The target is a DUF4625 domain-containing protein from the Bacteroidota/Chlorobiota group, and the sequence used here may be a single domain of it. Its binding site lies mostly on beta strands, where hydrophobic side chains mingle with polar and charged ones.

Target sequence: MKKPLSFIFLFASLVFLAGCSEEERVFEITKTEVFPMLIDSTTQQWEINIPIIVKGYSENRDGEQYVRKVMFKVELITPDGKKADTFEELDTATEEESKPDTKMDVQFYVQPADSGEYTAKISITDEFTKKTITKDQKFKVR

The starting design, a 66-residue minibinder: MPPELPDRLRGAADDASMVRYMRARYTEVLRRALDDDALYAEVLEGYLDFLRANGIDPASVRIPER

In silico complex, binder last:
Amino acid sequence: MKKPLSFIFLFASLVFLAGCSEEERVFEITKTEVFPMLIDSTTQQWEINIPIIVKGYSENRDGEQYVRKVMFKVELITPDGKKADTFEELDTATEEESKPDTKMDVQFYVQPADSGEYTAKISITDEFTKKTITKDQKFKVR
Amino acid sequence: MPPELPDRLRGAADDASMVRYMRARYTEVLRRALDDDALYAEVLEGYLDFLRANGIDPASVRIPER
Repeated sequence: MKKPLSFIFLFASLVFLAGCSEEERVFEITKTEVFPMLIDSTTQQWEINIPIIVKGYSENRDGEQYVRKVMFKVELITPDGKKADTFEELDTATEEESKPDTKMDVQFYVQPADSGEYTAKISITDEFTKKTITKDQKFKVR
Repeated sequence: MPPELPDRLRGAADDASMVRYMRARYTEVLRRALDDDALYAEVLEGYLDFLRANGIDPASVRIPER
């Protein structure tokens, strides 16, 4: 009744194509860097810019369109271990084309900024799969 | 003051778009600091360090001056 050879041939074809179609997206932060910038020396106000680039998030199809839903969360930790601020923004968008990556430019203001080593604790969640990836970025504020 | 989320280039991530954004931010802060010599000097030092770290000749960029 069943043709094991035909089924095996189909699997063999899929195995060959799997080698060529091994483009499963890895959900990861591909680029981030912290740029602390003094903006007022009298008040010791600092602007902290953290550009974040992410790839491998899910894209759901809505007709001919591609939908993403990616949560960007960053906690700014002071040198003495306290949470100075939190950034939390949902990147939800509908695009006409598949996008290989997305980015968020995270910005904090700290006033007055103590000298020392800060930590940006980055958490990125794909809201379709509920998968979360994290990265800690250490940086100095003079 | 609310965080300012600049418009982002959609599509492929590249270092050029991030460098372009940070160049604009440094330039804006330098322009605001024209009347504050200490702030201007510190921000300029940071901008020159940023440019060199990204392989950009500081002589090739326009820096706000009085």

Each mutant is built on the running best and compared with it. The structures and the effects on binding all come from computation, with no experiment behind them.

## Mutant 1: L9->M

L9 lies in the binder's N-terminal loop. The starting design cannot be placed reliably on the target, so this leucine has no known partners. L9->M makes predicted binding stronger.

The binder now settles into a pose, although M9 only grazes the target's K103. Methionine is more flexible than leucine and may suit the loop better, but so light a contact does not explain the gain. This mutant becomes the running best.

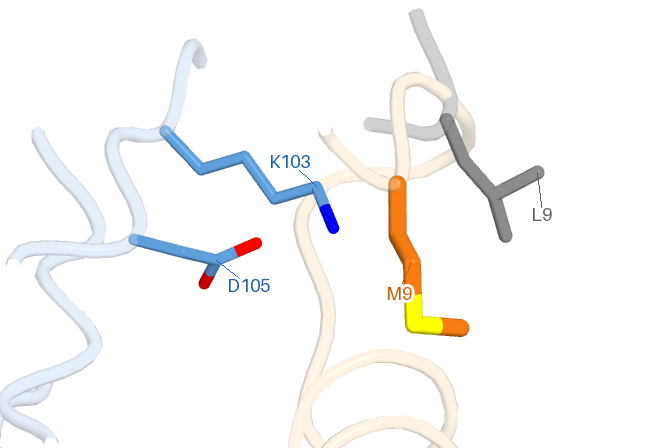
L9->M near the target's K103 and D105, with the old binder laid onto the new pose, the old side chain gray, the new one orange and target residues blue. Here and below, any dashes link polar atoms that lie close in one sampled model; the description keeps to bonds found in a majority of the models.

## Mutant 2: R25->G

R25, on the binder's first helix, forms a salt bridge with the target's E47. R25->G renders the binder far less potent at binding the target in the model.

No dependable pose remains. Glycine removes the charge pair and also tends to destabilize helices, and either effect could be responsible. The running best keeps R25.

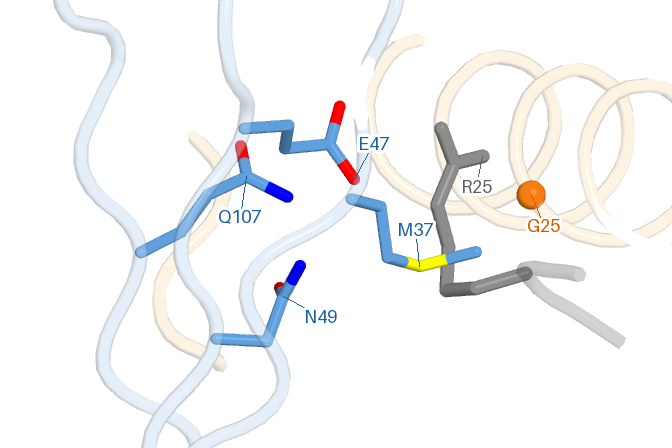
R25->G with the target's M37, E47, N49 and Q107.

## Mutant 3: M22->H

One helical turn earlier, the binder's M22 rests against the target's F35 and N49. In silico, the M22->H variant's affinity declines relative to the running best.

The complex becomes too uncertain to assign contacts. A flexible, nonpolar methionine can mold itself to a phenylalanine ring, which the stiffer, more polar histidine probably does less well. M22 stays.

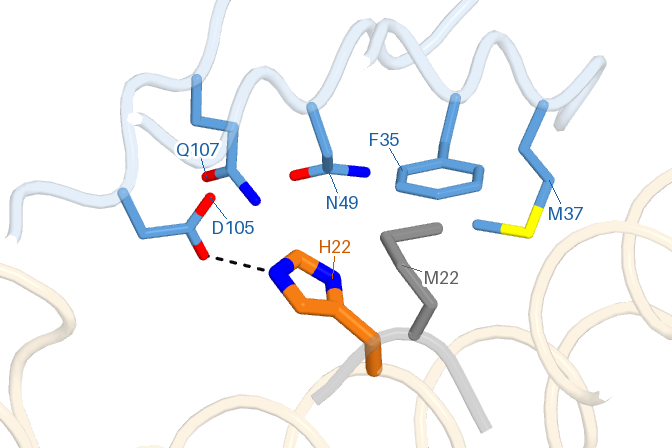
M22->H with the target's F35, M37 and N49.

## Mutant 4: R25->I

This replacement exchanges the binder's R25, the partner of the target's E47, for a branched hydrophobic residue. Carrying R25->I, the binder is predicted to bind far worse than the running best.

Again the model finds no reliable placement. Isoleucine is more at home in a helix than glycine, yet it fails too, which points to arginine's charge and reach as the missing features. The replacement is dropped.

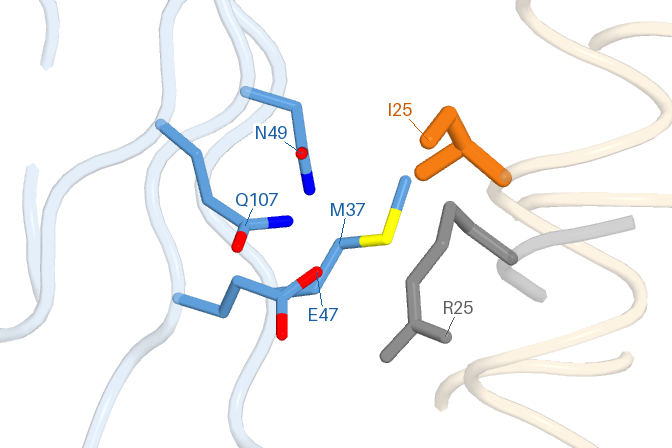
R25->I with the target's M37, E47, N49 and Q107.

## Mutant 5: D15->S and R25->Y

Both replacements fall on the first helix, where the binder's D15 lies against the target's K31 in a salt bridge and R25 pairs with the target's E47. With D15->S and R25->Y in place, the binder is expected to bind the target far worse.

The pose is no longer trustworthy. Serine and tyrosine can hydrogen-bond, but neither preserves a charge pair. Losing R25 could be enough, judging from the earlier mutants, so the cost of D15->S is unknown. Neither is kept.

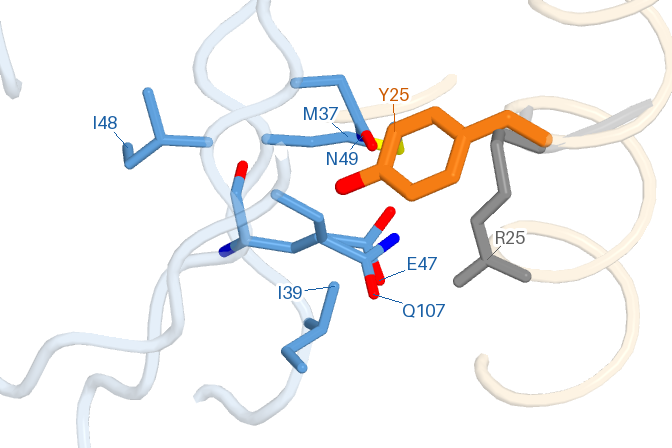
R25->Y with the target's M37, E47 and N49, the variant laid onto the earlier design's pose.

## Mutant 6: M18->F

The binder's M18, also on the first helix, contacts the target's K31, P51 and I53. Introduced into the binder, M18->F gives a predicted affinity that is greatly improved.

The binder shifts, and F18 lies against the target's F35, N49, P51 and D105. Elsewhere, binder L5 now meets target Q107, and binder D15 forms a salt bridge with target K103. The binder's Y21 gives up its hydrogen bond to the target's N49 and its packing with N49 and D105, and hydrogen-bonds to E47 instead.

A flat aromatic ring likely suits the surface around F35 and P51, though the wider rearrangement may supply part of the gain. F18 joins M9 in the running best.

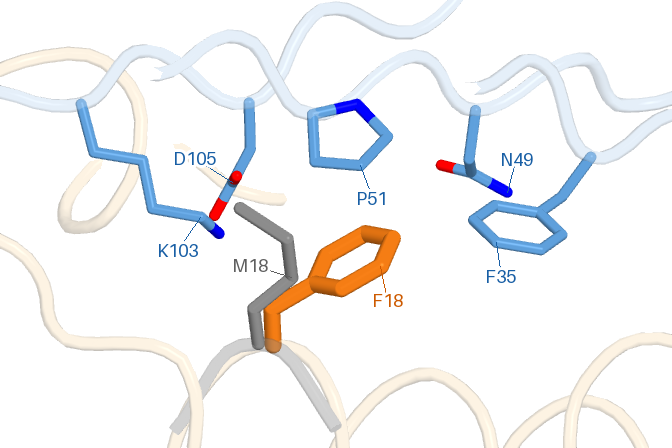
M18->F with the target's F35, N49, P51 and D105, the old binder laid onto the new pose.

## Mutant 7: F18->L

Leucine takes the place of the binder ring that sits on the target's F35, N49, P51 and D105. F18->L makes computed binding much weaker.

The mutant has no well-defined pose. Since both leucine and methionine fall short of phenylalanine, hydrophobicity alone seems insufficient, and the ring's breadth and shape probably matter. F18 is retained.

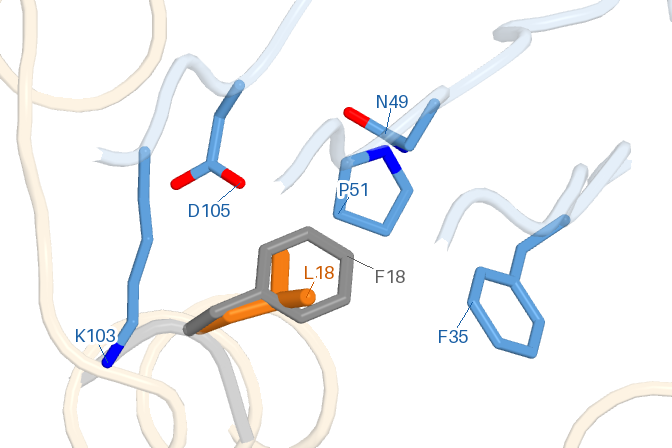
F18->L with the target's F35, N49, P51 and D105.

## Mutant 8: F18->Y

Here the binder's F18 gains a hydroxyl group, on the same patch of target F35, N49, P51 and D105. F18->Y renders the binder about as potent as before at binding the target, as predicted.

Y18 still contacts the target's P51 and D105, but no longer F35 or N49. Binder Y21 also loses its hydrogen bond to target E47, and binder M22 leaves target F35. That these losses cost so little suggests the aromatic ring over P51 is the main requirement. The running best keeps phenylalanine.

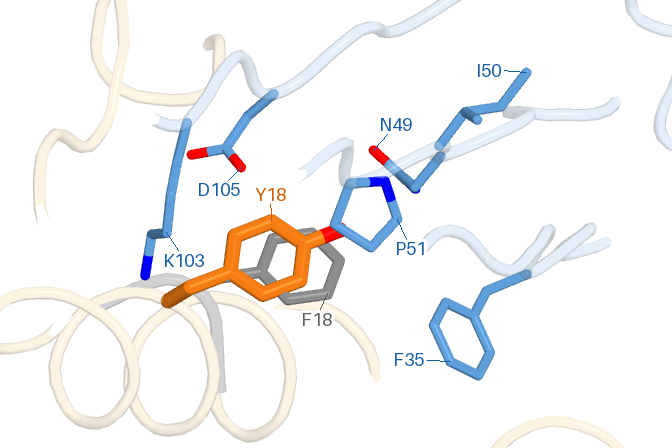
F18->Y with the target's F35, N49, P51 and D105.

## Mutant 9: D36->L

In the loop between the binder's first and second helices, D36 hydrogen-bonds to the target's S41, itself in a loop. In silico, the D36->L variant's affinity falls steeply relative to the running best.

The model can no longer position the binder with confidence. Leucine's side chain cannot accept a hydrogen bond from serine. Aspartates also often stabilize turns and helix starts, so the binder's own shape may suffer. D36 remains.

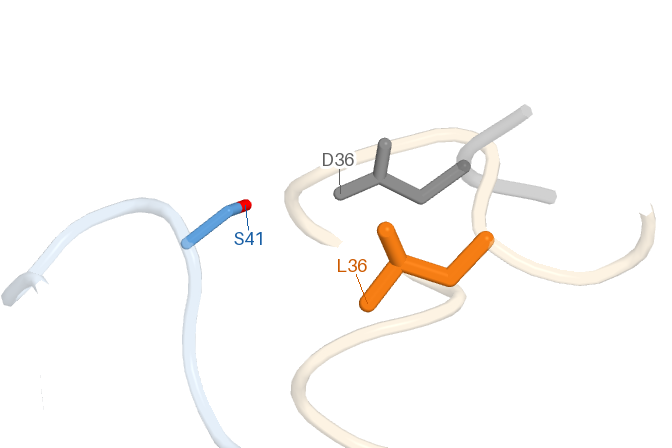
D36->L with the target's S41, the variant laid onto the earlier design's pose.

## Mutant 10: R25->N and F50->L

In the current pose, the binder's R25 lies along the target's M37 and E47 and keeps its salt bridge to E47. F50, on the binder's second helix, touches the target's F35. Carrying R25->N and F50->L, the binder is modelled as binding far worse than the running best.

No convincing complex emerges. Asparagine is polar but short and neutral, so it presumably fails E47 as the other replacements of R25 do. Leucine may also cover F35 less well, but that effect cannot be separated. Both are discarded.

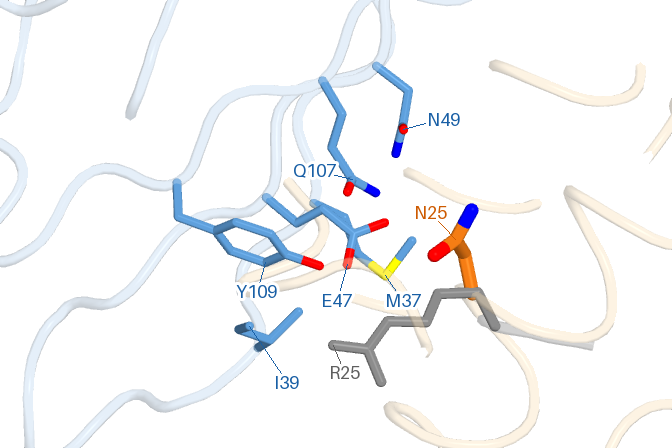
R25->N with the target's M37, I39 and E47, the variant laid onto the earlier design's pose.

## Mutant 11: L39->W

The binder's L39, early in the second helix, leans on the target's L38. With L39->W in place, the prediction is that the binder binds the target better.

W39 spreads across the target's L38, I39, D40 and S41 and hydrogen-bonds to the backbone of L38. Tryptophan offers both a broad nonpolar face and a ring NH, a combination that likely suits a strand end with exposed backbone. W39 is carried forward.

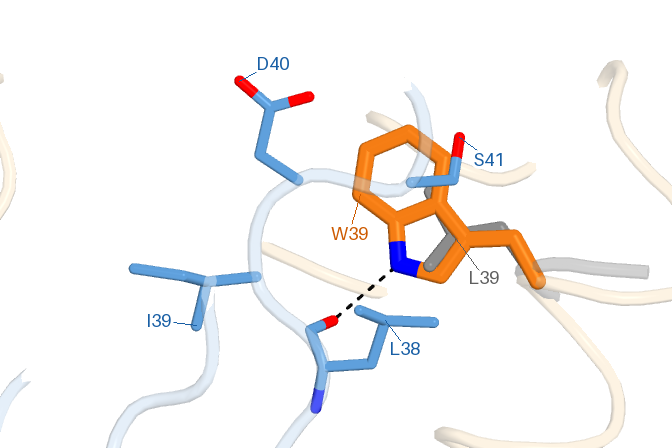
L39->W with the target's L38, I39, D40 and S41.

## Mutant 12: Y21->N

On the binder's first helix, Y21 hydrogen-bonds to the target's Q107. Introduced into the binder, Y21->N gives a computed affinity that is severely compromised.

The binder adopts a different pose, in which N21 hydrogen-bonds to the target's D105. Simply having a hydrogen bond here appears not to be enough, and tyrosine's length and bulk probably help hold the helix in position. Y21 is kept.

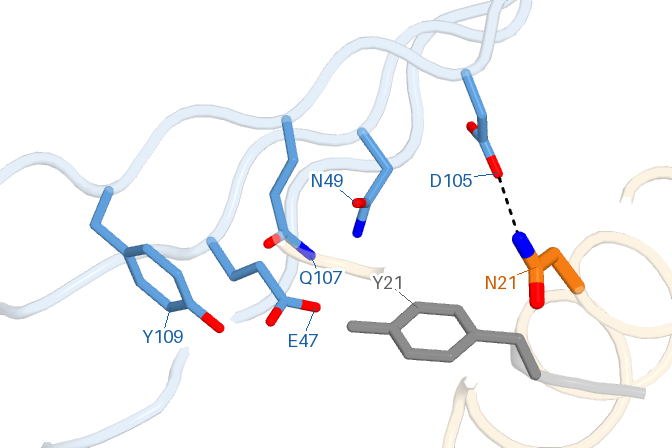
Y21->N with the target's E47, D105 and Q107.

## Mutant 13: D7->K

D7 sits in the binder's N-terminal loop and has no lasting contact with the target. D7->K makes predicted binding much weaker.

The pose becomes unreliable, and no lost target contact accounts for it. Reversing the charge might disturb the loop, which already carries R8 and R10, but that is conjecture. The running best retains D7.

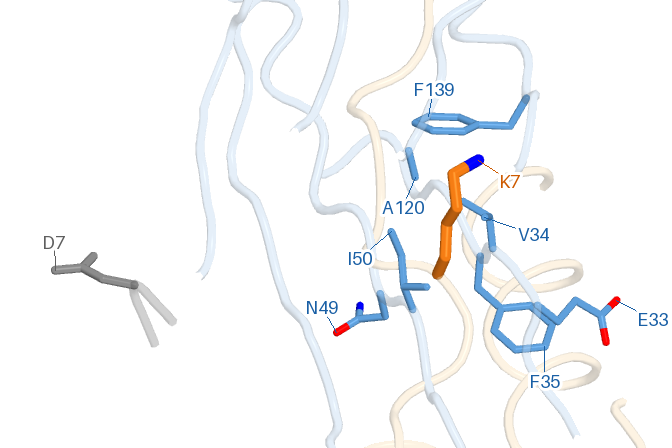
D7->K with the target's E33, F35 and N49, the variant laid onto the earlier design's pose.

## Mutant 14: D14->H and N54->T

The binder's D14, near the start of the first helix, only brushes the target's K103. Its N54, on the second helix, is in marginal contact with the target's K31 and F35. Together, D14->H and N54->T render the binder more potent at binding the target in the model.

H14 packs against the target's P51 and K103, while T54 makes no persistent contact. A histidine ring can lie on proline and on the nonpolar stem of lysine, which offers a possible explanation. Neither replacement is tested alone, however, so the credit belongs to the pair. Both enter the running best.

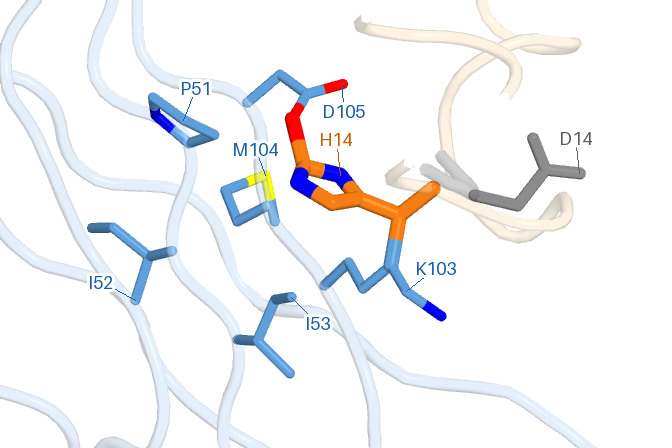
D14->H with the target's P51, I53 and K103.

## Mutant 15: P3->S and R10->A

Both positions are in the binder's N-terminal loop. P3 has no regular partner on the target, whereas R10 forms a salt bridge with the target's E89 and touches M104. In silico, the affinity of the variant with P3->S and R10->A is on par with the running best.

S3 stays clear of the target, and A10 only skims the target's K31. A salt bridge from a flexible loop, probably exposed to water, may be worth little, although the two replacements could offset each other. Neither is adopted.

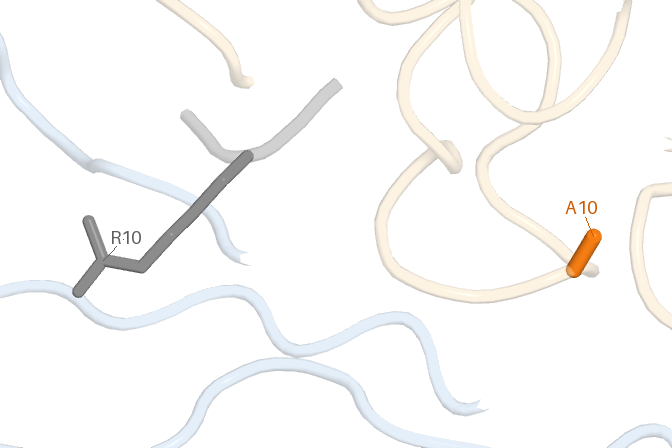
R10->A, the old binder laid onto the new pose, with no target residue near enough to be drawn.

## Mutant 16: E45->R

E45, on the binder's second helix, forms a salt bridge with R142, the last residue of the target sequence. Carrying E45->R, the binder is predicted to bind much like the running best.

R45 rests against the target's R142 despite their like charges. Arginines can stack, and water at the rim of an interface softens repulsion, so this charge pair may contribute little. E45 stays.

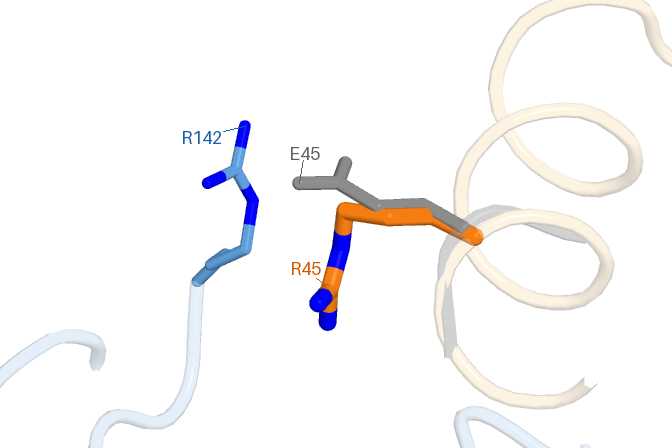
E45->R with the target's R142.

## Mutant 17: E45->F

The binder's E45, paired with the target's R142, now gives way to an uncharged ring. With E45->F in place, the binder is expected to bind the target about the same.

F45 makes only glancing contact with the target's R142. Acidic, basic and aromatic side chains all fare alike here, which suggests a tolerant, peripheral position. The running best is unchanged.

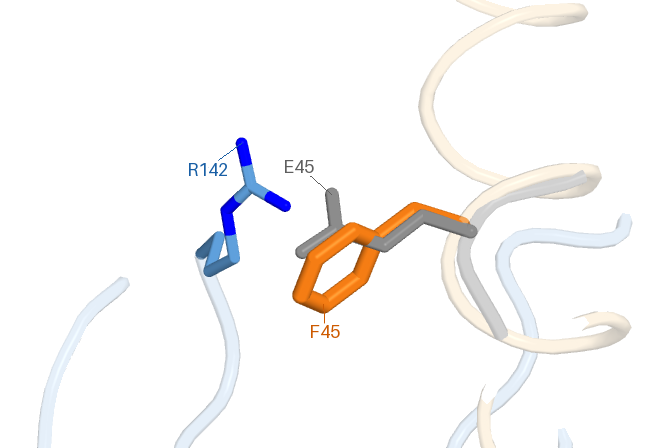
E45->F with the target's R142.

## The resulting design

The best design overall is mutant 14, which carries L9->M, D14->H, M18->F, L39->W and N54->T. It has a confidently modelled interface and is predicted to bind far better than the starting design.

Final sequence: MPPELPDRMRGAAHDASFVRYMRARYTEVLRRALDDDAWYAEVLEGYLDFLRATGIDPASVRIPER

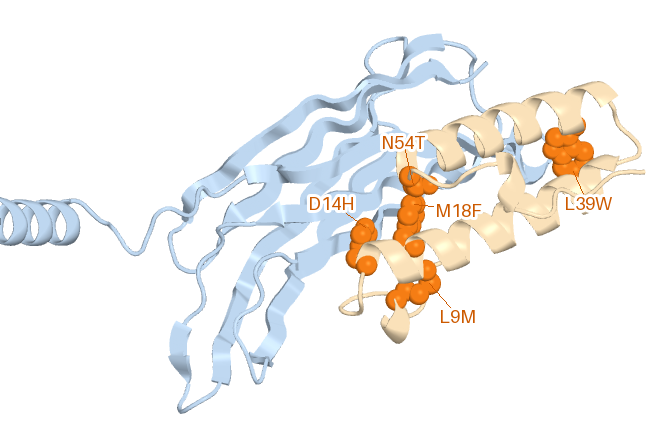
The whole final complex, with the target pale blue, the binder pale orange and the side chains that differ from the start as orange spheres.

## What this target wants from a binder

The predictions favor a first helix laid across the target's strands. On that helix they call for an aromatic ring at position 18 over the target's P51, a flexible nonpolar methionine at 22 against F35, a long tyrosine at 21 reaching E47 and Q107, and an arginine at 25 paired with E47. At the target's L38 to S41 stretch, they favor a hydrogen-bonding aspartate at binder position 36 and a broad tryptophan at 39.

The binder's M9 is favored for unclear reasons, and H14 and T54 are supported only as a pair. Binder Y26 and V29 cover the target's M37, and F50 and A53 cover its F35, but none is tested alone. The salt bridges from binder positions 10 and 45 appear dispensable.

The predictions argue against giving up the binder's R25, swapping the ring at 18 for an aliphatic chain, shortening Y21 to asparagine, or placing histidine at 22 or leucine at 36. They also disfavor lysine at 7, even though the aspartate there makes no steady contact with the target.